A binder for this site on the FKBP-type peptidyl-prolyl cis-trans isomerase of Arcobacter arenosus faces a mixed surface. Greasy side chains lie among polar ones, spread over strands, loops and short helical stretches. Covering the former sheds water to advantage, while burying the latter costs hydrogen bonds that need replacing.

The target sequence: MAIENNQMVAINYELKIGGEVIDSNMGKDALEFAFGAGQLIPGLESRIQDMKEGDSREISVPCQEAYGEYNEEAKQMVPKEQFGDLELQVGMPLQAQGQDGNPIQVTVAAINDADVEIDFNHPLAGKDLNFSITVQTIK

The starting minibinder, 68 residues long: QEYELRYIYVEALNKDGSERIIAVPVLVPVEIIKQNKGKFPLSEKYRKMYERQKELYKRYLEEKKKQQ

This is the structural model for those sequences.
């Protein structure tokens, strides 16, 4: 039987991009989420829906079903001095927070003489994701 | 194309060596915000960064109240 919307699912995962492990909760407490509530990337949810408790699966998710395509125009130049004495580095993660209280992660894409280019794309935008998934519980 | 004003909060030093929080304004395309809305972060690394940012925001608000 398939996992239904609003069931609580607990998973352990290992995420790879290009063979490199980027993130994992293997050997730690499982990640719990409500299925069908937009809490997990859609391409992963759709590919675990027929799994049962105790199942393990290797899953490839195209970027369009994960964090989306990379948007070349989603960048902004910001005067370097607005960051005060913070030492900026290319690849440095920052957070852009709005009034809804939920920040998005952004990245320092380039550092020039007077300006810093801030990339608003999710760090995994444009990346196909390779998961190793174990379903622990379905409630 | 629509944009939403957001702030990057960072620590900076005053001339007397004390710390303050700076709010760096950025205009984020609404499409990016929609794309990120509702997705659950898979990484504990990003959760720690998220919690740190909320702390800096809280400190910024407290410092702003003192200036009024």
């Amino acid at each position: 039987m398939a996992i239904e919307n609003n069931q609580m699912v607990a998973i352990n995962y290992e995420l790879k991009i290009g063979g490199e492990v980027i993130d994992s909760n293997m050997g730690k407490d499982a990640l719990e989420f409500a299925f069908g509530a937009g809490q997990l990337i859609p391409g992963l949810e759709s590919r675990i829906q027929d799994m049962k408790e105790g199942d393990s699966r290797e899953i490839s998710v195209p970027c369009q079903e994960a964090y989306g395509e990379y948007n070349e125009e989603a960048k902004q130049m910001v005067p370097k001095e607005q960051f005060g004495d913070l030492e900026l580095q290319v690849g440095m993660p920052l957070q852009a927070q709005g009034q809804d209280g939920n920040p998005i992660q952004v990245t320092v894409a380039a550092i020039n003489d007077a300006d810093v280019e801030i990339d608003f794309n999710h760090p995994l935008a444009g990346k196909d994701l390779n998961f190793s998934i174990t379903v622990q519980t379905i409630k | 194309q629509e944009y939403e004003l957001r702030y990057i909060y960072v620590e900076a030093l005053n001339k007397d060596g004390s710390e303050r929080i700076i709010a760096v304004p950025v205009l984020v395309p609404v499409e990016i915000i929609k794309q990120n809305k509702g997705k659950f972060p898979l990484s504990e690394k990003y959760r720690k960064m998220y919690e740190r940012q909320k702390e800096l925001y809280k400190r910024y608000l407290e410092e702003k109240k003192k200036q009024q």

All structures here, and all verdicts on whether binding rises, falls or holds, come from computation rather than measurement. Each step makes one or more swaps in the template, the best design so far. Residues belong to the binder unless marked as the target's.

## Step 1: L42F

Loop residue L42 rests against target Y13 and F131, its backbone hydrogen-bonding to Y13. Is L42F a gain, a loss or a wash?

A predicted gain, and the variant becomes the template. F42 keeps both neighbors and adds target L31, L40, I41 and L44, while its backbone bonds to target Y67 instead. The larger ring probably fills this hydrophobic pocket more completely.

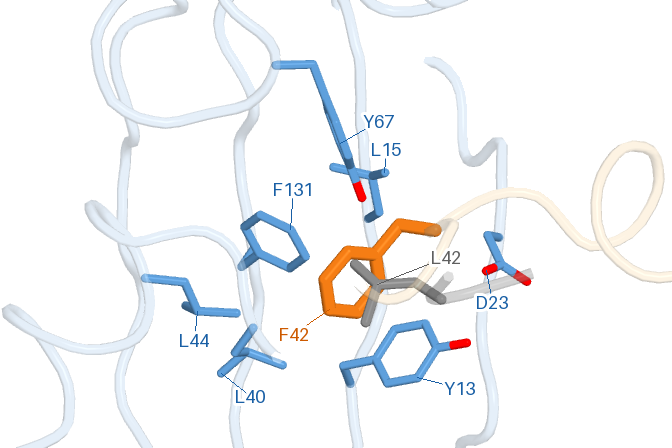
L42F near target Y13, L40, L44 and F131, with the old side chain gray, the new one orange and target residues blue. In every panel, a dashed line is a polar contact in that particular model; the text follows the consensus of the predictions, so the two can differ.

## Step 2: Y3R, R6Y, L27Y, F40I

On the first strand, Y3 has no steady partner and R6 lies along target A96 to G98, bonding to the A96 and N102 backbone. L27 makes a backbone bond to target Q76, and F40 touches target Y13, L31, Q39 and Y67. How does a variant with Y3R, R6Y, L27Y and F40I stack up?

Ahead in predicted binding, so all four swaps join the template. R3 bonds to the backbone of target E73 and K75. Y6 trades its hydrogen bonds for contact with target I104, Y27 keeps the backbone bond, and I40 exchanges target Y13 and Y67 for F33. The new anchoring and nonpolar contacts may help, but no single swap can take credit.

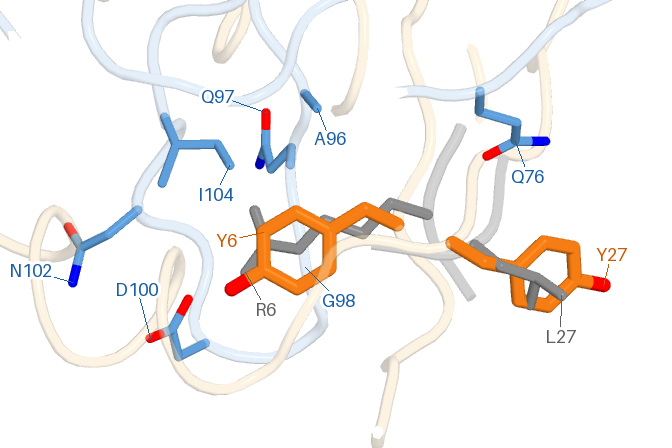
R6Y and L27Y with target Q76, A96, Q97, G98 and I104.

## Step 3: Y9V, K37E, I40F, K64L

Y9 leans on target Q97, and I40 on target L31, F33 and Q39. K37 only grazes the target, and K64 has no lasting contact. What do Y9V, K37E, I40F and K64L do to affinity?

Predicted affinity decreases. V9 loses target Q97, F40 gives up target F33 to regain Y13 and Y67, E37 meets target N102, and L64 stays free. The lost contacts could explain the drop, though the swaps cannot be separated.

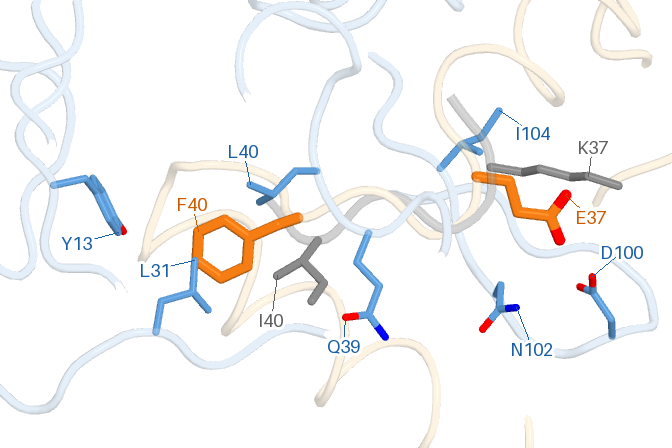
I40F and K37E with target Y13, L31, Q39 and N102.

## Step 4: Y6H, I8E, V10K, I22V

Y6 covers target A96 to G98 and I104. Along the same strand, I8 and V10 cover target F83, L86, L94 and A96, while I22 skims target F83. How do Y6H, I8E, V10K and I22V together compare with the template?

They fall far short in the prediction, with no reliable placement on the target. Putting two charges against a greasy patch is a plausible cause.

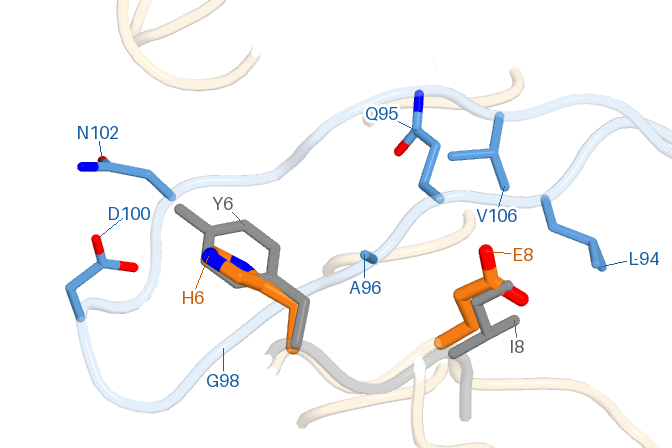
Y6H and I8E with target L94, A96, G98 and N102.

## Step 5: N36H

N36, in the first helix, touches target I104. Gain, loss or wash for N36H?

A large predicted loss. H36 keeps that contact, reaches target H122 and bonds to the backbone of target F120 and H122, while neighboring K39 changes partners. Added contacts do not explain a loss, though a ring here may displace the adjoining loop.

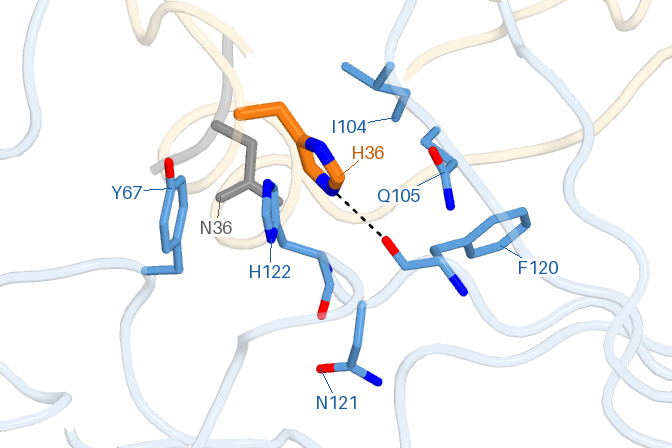
N36H with target I104, F120 and H122.

## Step 6: L13M

L13, on the first strand, just brushes target D85. Where does L13M stand against the template?

Roughly level in predicted binding, so the template keeps L13. M13 is equally peripheral, and one nonpolar chain probably serves as well as another at this edge.

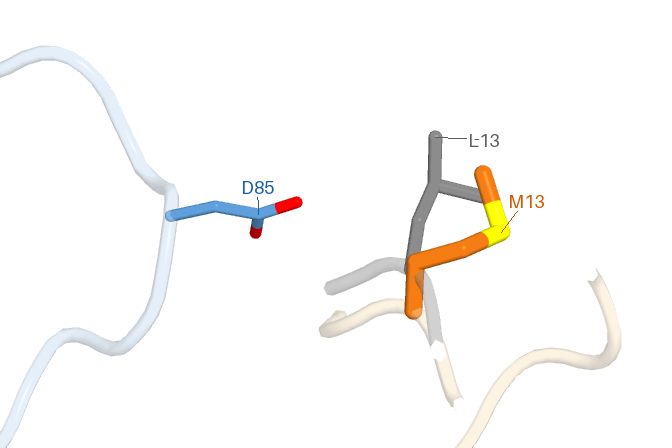
L13M beside target D85.

## Step 7: P29A

P29, on the second strand, sits against target A74 and F120. How does P29A affect affinity?

Predicted affinity drops sharply, and the complex can no longer be modelled with confidence. Proline offers a compact nonpolar ring and restrains the backbone, and alanine likely forfeits both benefits.

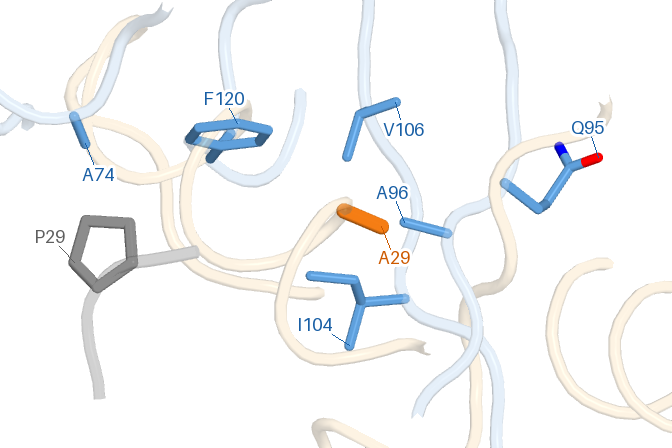
P29A, laid onto the earlier design's pose, with target A74, I104 and F120.

## Step 8: I8Q, Y27H, G38S, M49W

I8 contacts target F83, L94 and A96, and Y27 bonds through its backbone to target Q76. G38 skirts target Q39, while M49 lies on target P93 and Q95. How does the variant with I8Q, Y27H, G38S and M49W compare?

It is predicted to fall well short, and its position on the target is uncertain. As in step 4, a polar residue replaces I8, which makes that swap a suspect without isolating it.

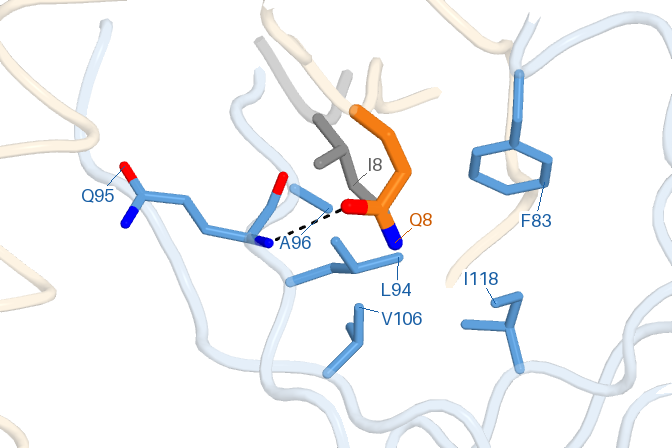
I8Q with target F83, L94 and A96.

## Step 9: K39H

Loop residue K39 bonds to the backbone of target G38 and lies against target L40 and I41. Is K39H a gain, a loss or a wash?

A predicted wash, and K39 stays. H39 retains only target I41, suggesting that neither the hydrogen bond nor a full positive charge is essential.

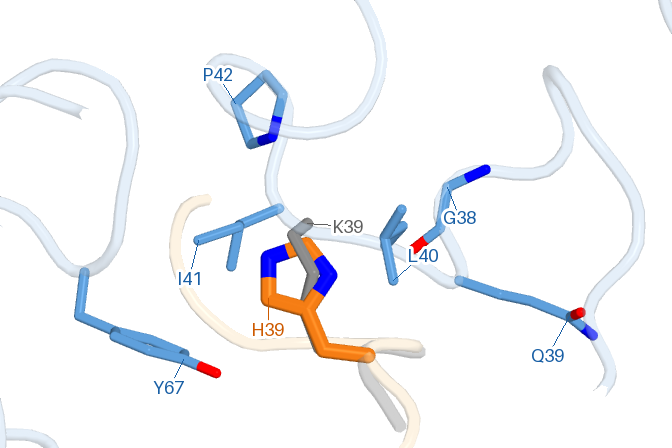
K39H with target G38, L40 and I41.

## Step 10: L13R, N36Y, K45A, E63M

L13 grazes target D85 and N36 touches target I104, while K45 and E63 in the second helix have no regular partners. How do L13R, N36Y, K45A and E63M stack up?

Behind the template in predicted binding. Y36 adds target H122 and a bond to the target Q105 backbone, and the other three remain marginal or free. The result echoes step 5, so a ring at 36 may be responsible.

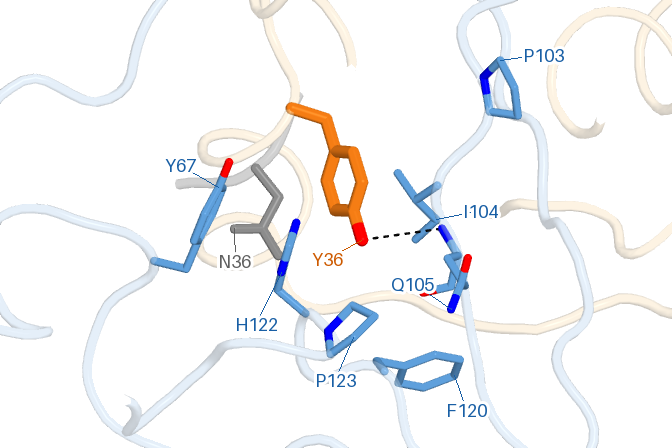
N36Y with target I104, Q105 and H122.

## Step 11: V24I, P29A, E44D, R47K

V24 meets target Q82 and F83, and P29 meets target A74 and F120. E44 skims target D23, while R47 bonds to target Y13 and leans on target L31. What is the effect of V24I, P29A, E44D and R47K?

Computed affinity decreases steeply. I24 and D44 behave like their predecessors, but A29 loses its contacts, K47 loses the hydrogen bond, and R3 lets go of the target. P29A, damaging alone, could account for much of this.

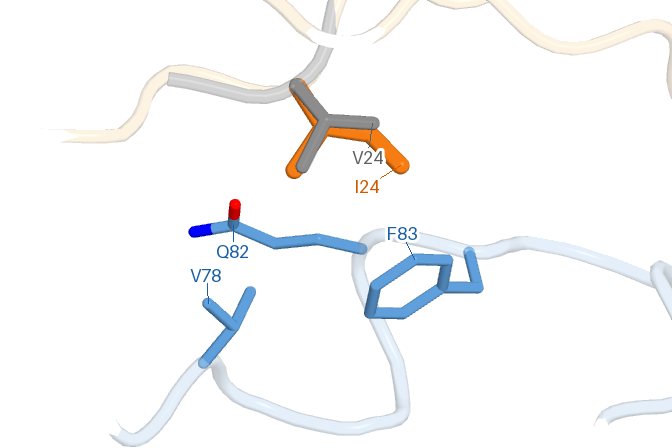
V24I with target V78, Q82 and F83.

## Step 12: F42M

F42 nestles among target Y13, L31, L40, I41, L44 and F131. How does F42M compare with the template?

It falls short in predicted affinity. M42 keeps target Y13, L31 and F131 but misses the other three. Like the original leucine, methionine seems to leave part of the pocket unfilled.

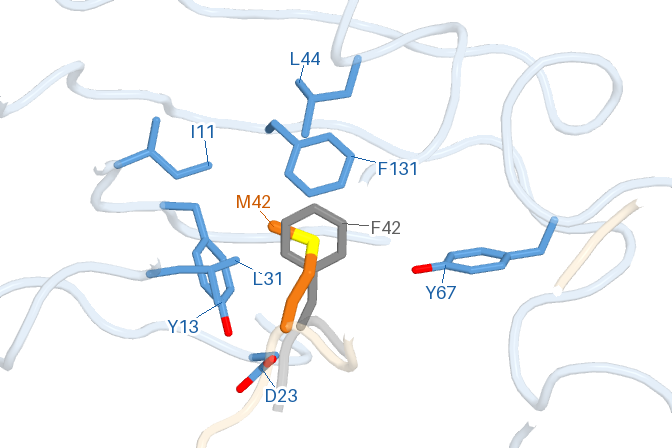
F42M with target Y13, L31, L44 and F131.

## Step 13: Y6S, E11D, P29I, F42Y

Y6 lies along target A96 to G98, E11 brushes target D85, P29 rests on target A74 and F120, and F42 occupies the pocket. Gain, loss or wash for Y6S, E11D, P29I and F42Y?

A heavy predicted loss, with no dependable bound arrangement. Shrinking Y6, removing the proline and bringing a hydroxyl into the greasy pocket could each contribute.

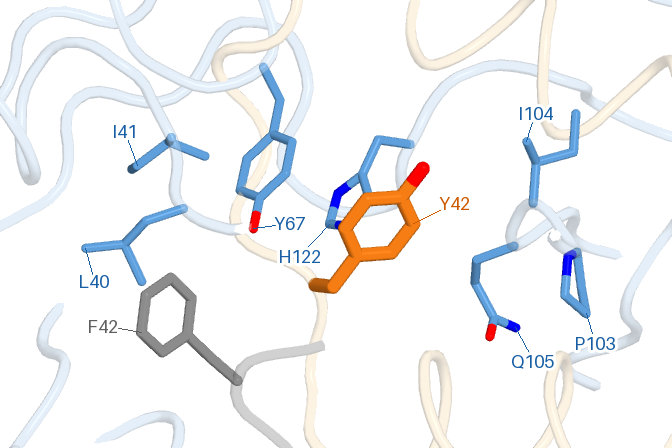
F42Y, laid onto the earlier design's pose, with target L40, I41 and Y67.

## Step 14: R47A

R47, in the second helix, hydrogen-bonds to target Y13 and lies against target L31. Where does R47A land?

Behind the template in predicted binding. A47 makes no steady contact. Arginine's long chain and polar tip apparently suit the pocket's rim, which alanine cannot reach.

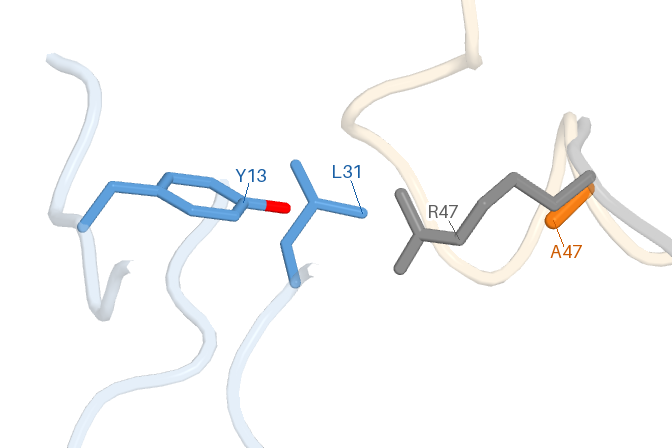
R47A with target Y13 and L31.

## Step 15: R3Y, N36Y, K37E, Y50R

R3 bonds to the backbone of target E73 and K75. N36 touches target I104, K37 hardly engages, and Y50 lies on target P103. How do R3Y, N36Y, K37E and Y50R affect affinity?

Predicted affinity decreases greatly. Y3 loses the anchoring bonds, Y36 again reaches target H122, E37 stays marginal and R50 keeps target P103. The lost anchor and the ring at 36 are both plausible causes.

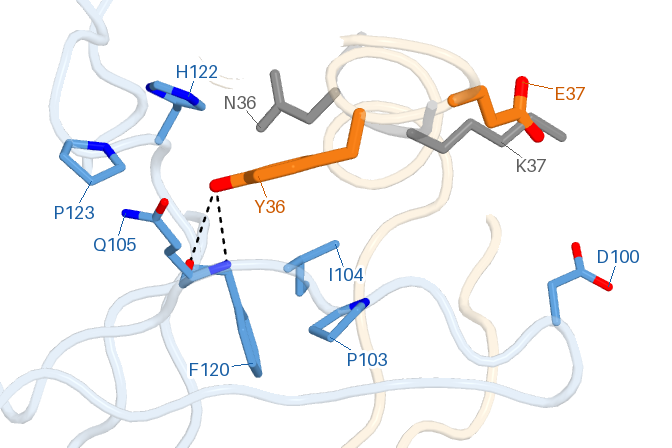
N36Y and K37E with target D100, I104, Q105 and H122.

## Step 16: S43Y

Loop residue S43 makes only glancing contact with target Y13 and D23. How does S43Y compare?

It is predicted to fall short. Y43 lies against target I22 and D23 and gains a backbone bond to D23, while K39 loses its bond to target G38. These contacts give no clear explanation, though extra bulk may disturb the loop.

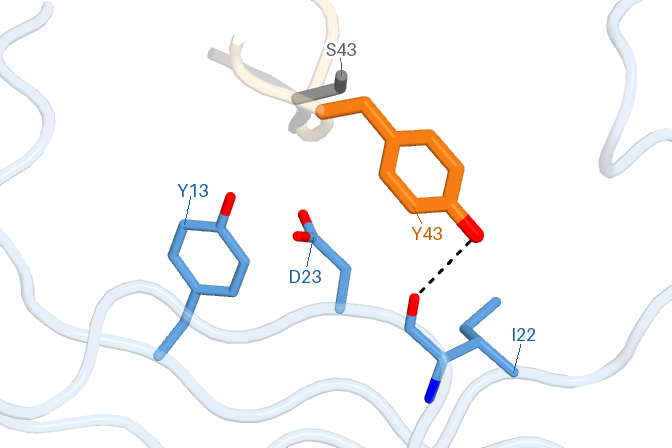
S43Y with target Y13, I22 and D23.

## Step 17: I32A

I32, in the first helix, joins P29 against target A74 and F120. Is I32A a gain, a loss or a wash?

A predicted loss. A32 loses target A74 and scarcely reaches target F120, probably leaving the aromatic ring less well covered.

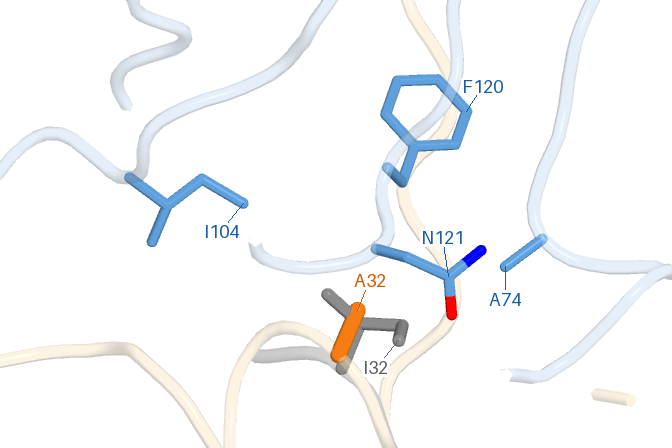
I32A with target A74 and F120.

## Step 18: Y46V

Y46, in the second helix, contacts target P93 and Q105. How does Y46V stack up?

Roughly level in predicted binding, so Y46 stays. V46 keeps only target Q105. The ring's contact with target P93 seems dispensable, perhaps because M49 also covers it.

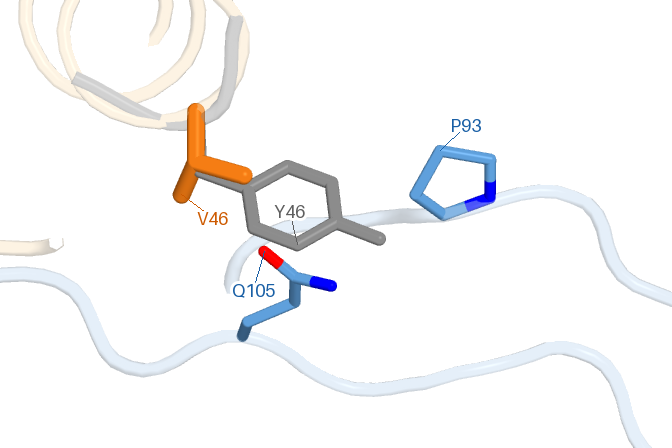
Y46V with target P93 and Q105.

## Step 19: K39D

K39 bonds to the backbone of target G38 and rests on target L40 and I41. What does K39D do to affinity?

Predicted affinity decreases sharply. D39 only skims target G38 and Q39, and R3, Y46 and R47 each lose a contact. Since histidine is tolerated, the likely trouble is a short, negative side chain beside backbone carbonyls and greasy residues.

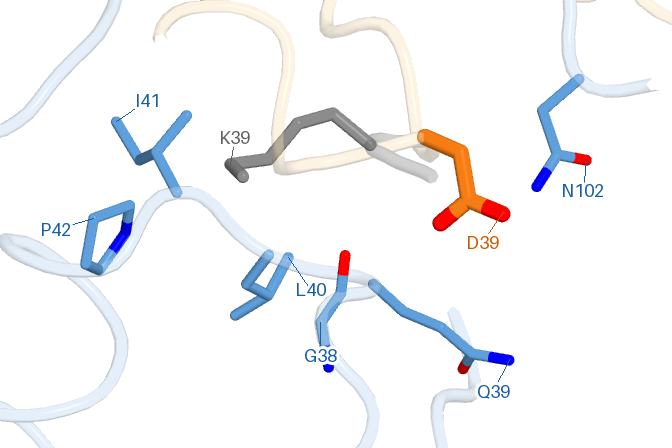
K39D with target G38, Q39, L40 and I41.

## What the target wants

The best design is the template from step 2, carrying Y3R, R6Y, L27Y, F40I and L42F. It is predicted to bind far better than the start, with a confidently modelled interface.

Its sequence: QERELYYIYVEALNKDGSERIIAVPVYVPVEIIKQNKGKIPFSEKYRKMYERQKELYKRYLEEKKKQQ

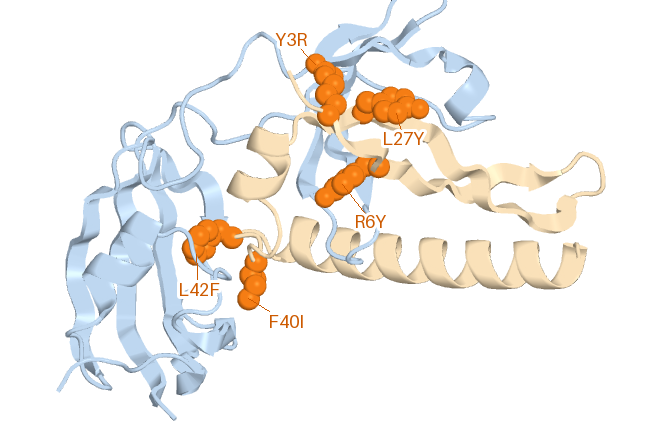
The final complex, target pale blue and binder pale orange, with side chains that differ from the start as orange spheres.

The predictions favor phenylalanine at 42, over leucine or methionine, in the pocket lined by target Y13, L40, L44 and F131, with arginine at 47 on its rim. They also favor proline at 29 and a substantial nonpolar side chain at 32 against target A74 and F120.

Evidence from combined swaps is less direct. It supports nonpolar residues at 8 and 10 over target F83, L86 and L94, and the set of R3, Y6, Y27 and I40. Backbone hydrogen bonds from positions 7, 27 and 40 to target Q97, Q76 and Q39 complete the modelled interface.

There is some latitude, with methionine tolerated at 13, histidine at 39 and valine at 46. The predictions argue against aspartate at 39, tyrosine at 43 and rings at 36. The last two add contacts yet lower predicted binding, so extra bulk appears useful mainly where the target has a pocket to receive it.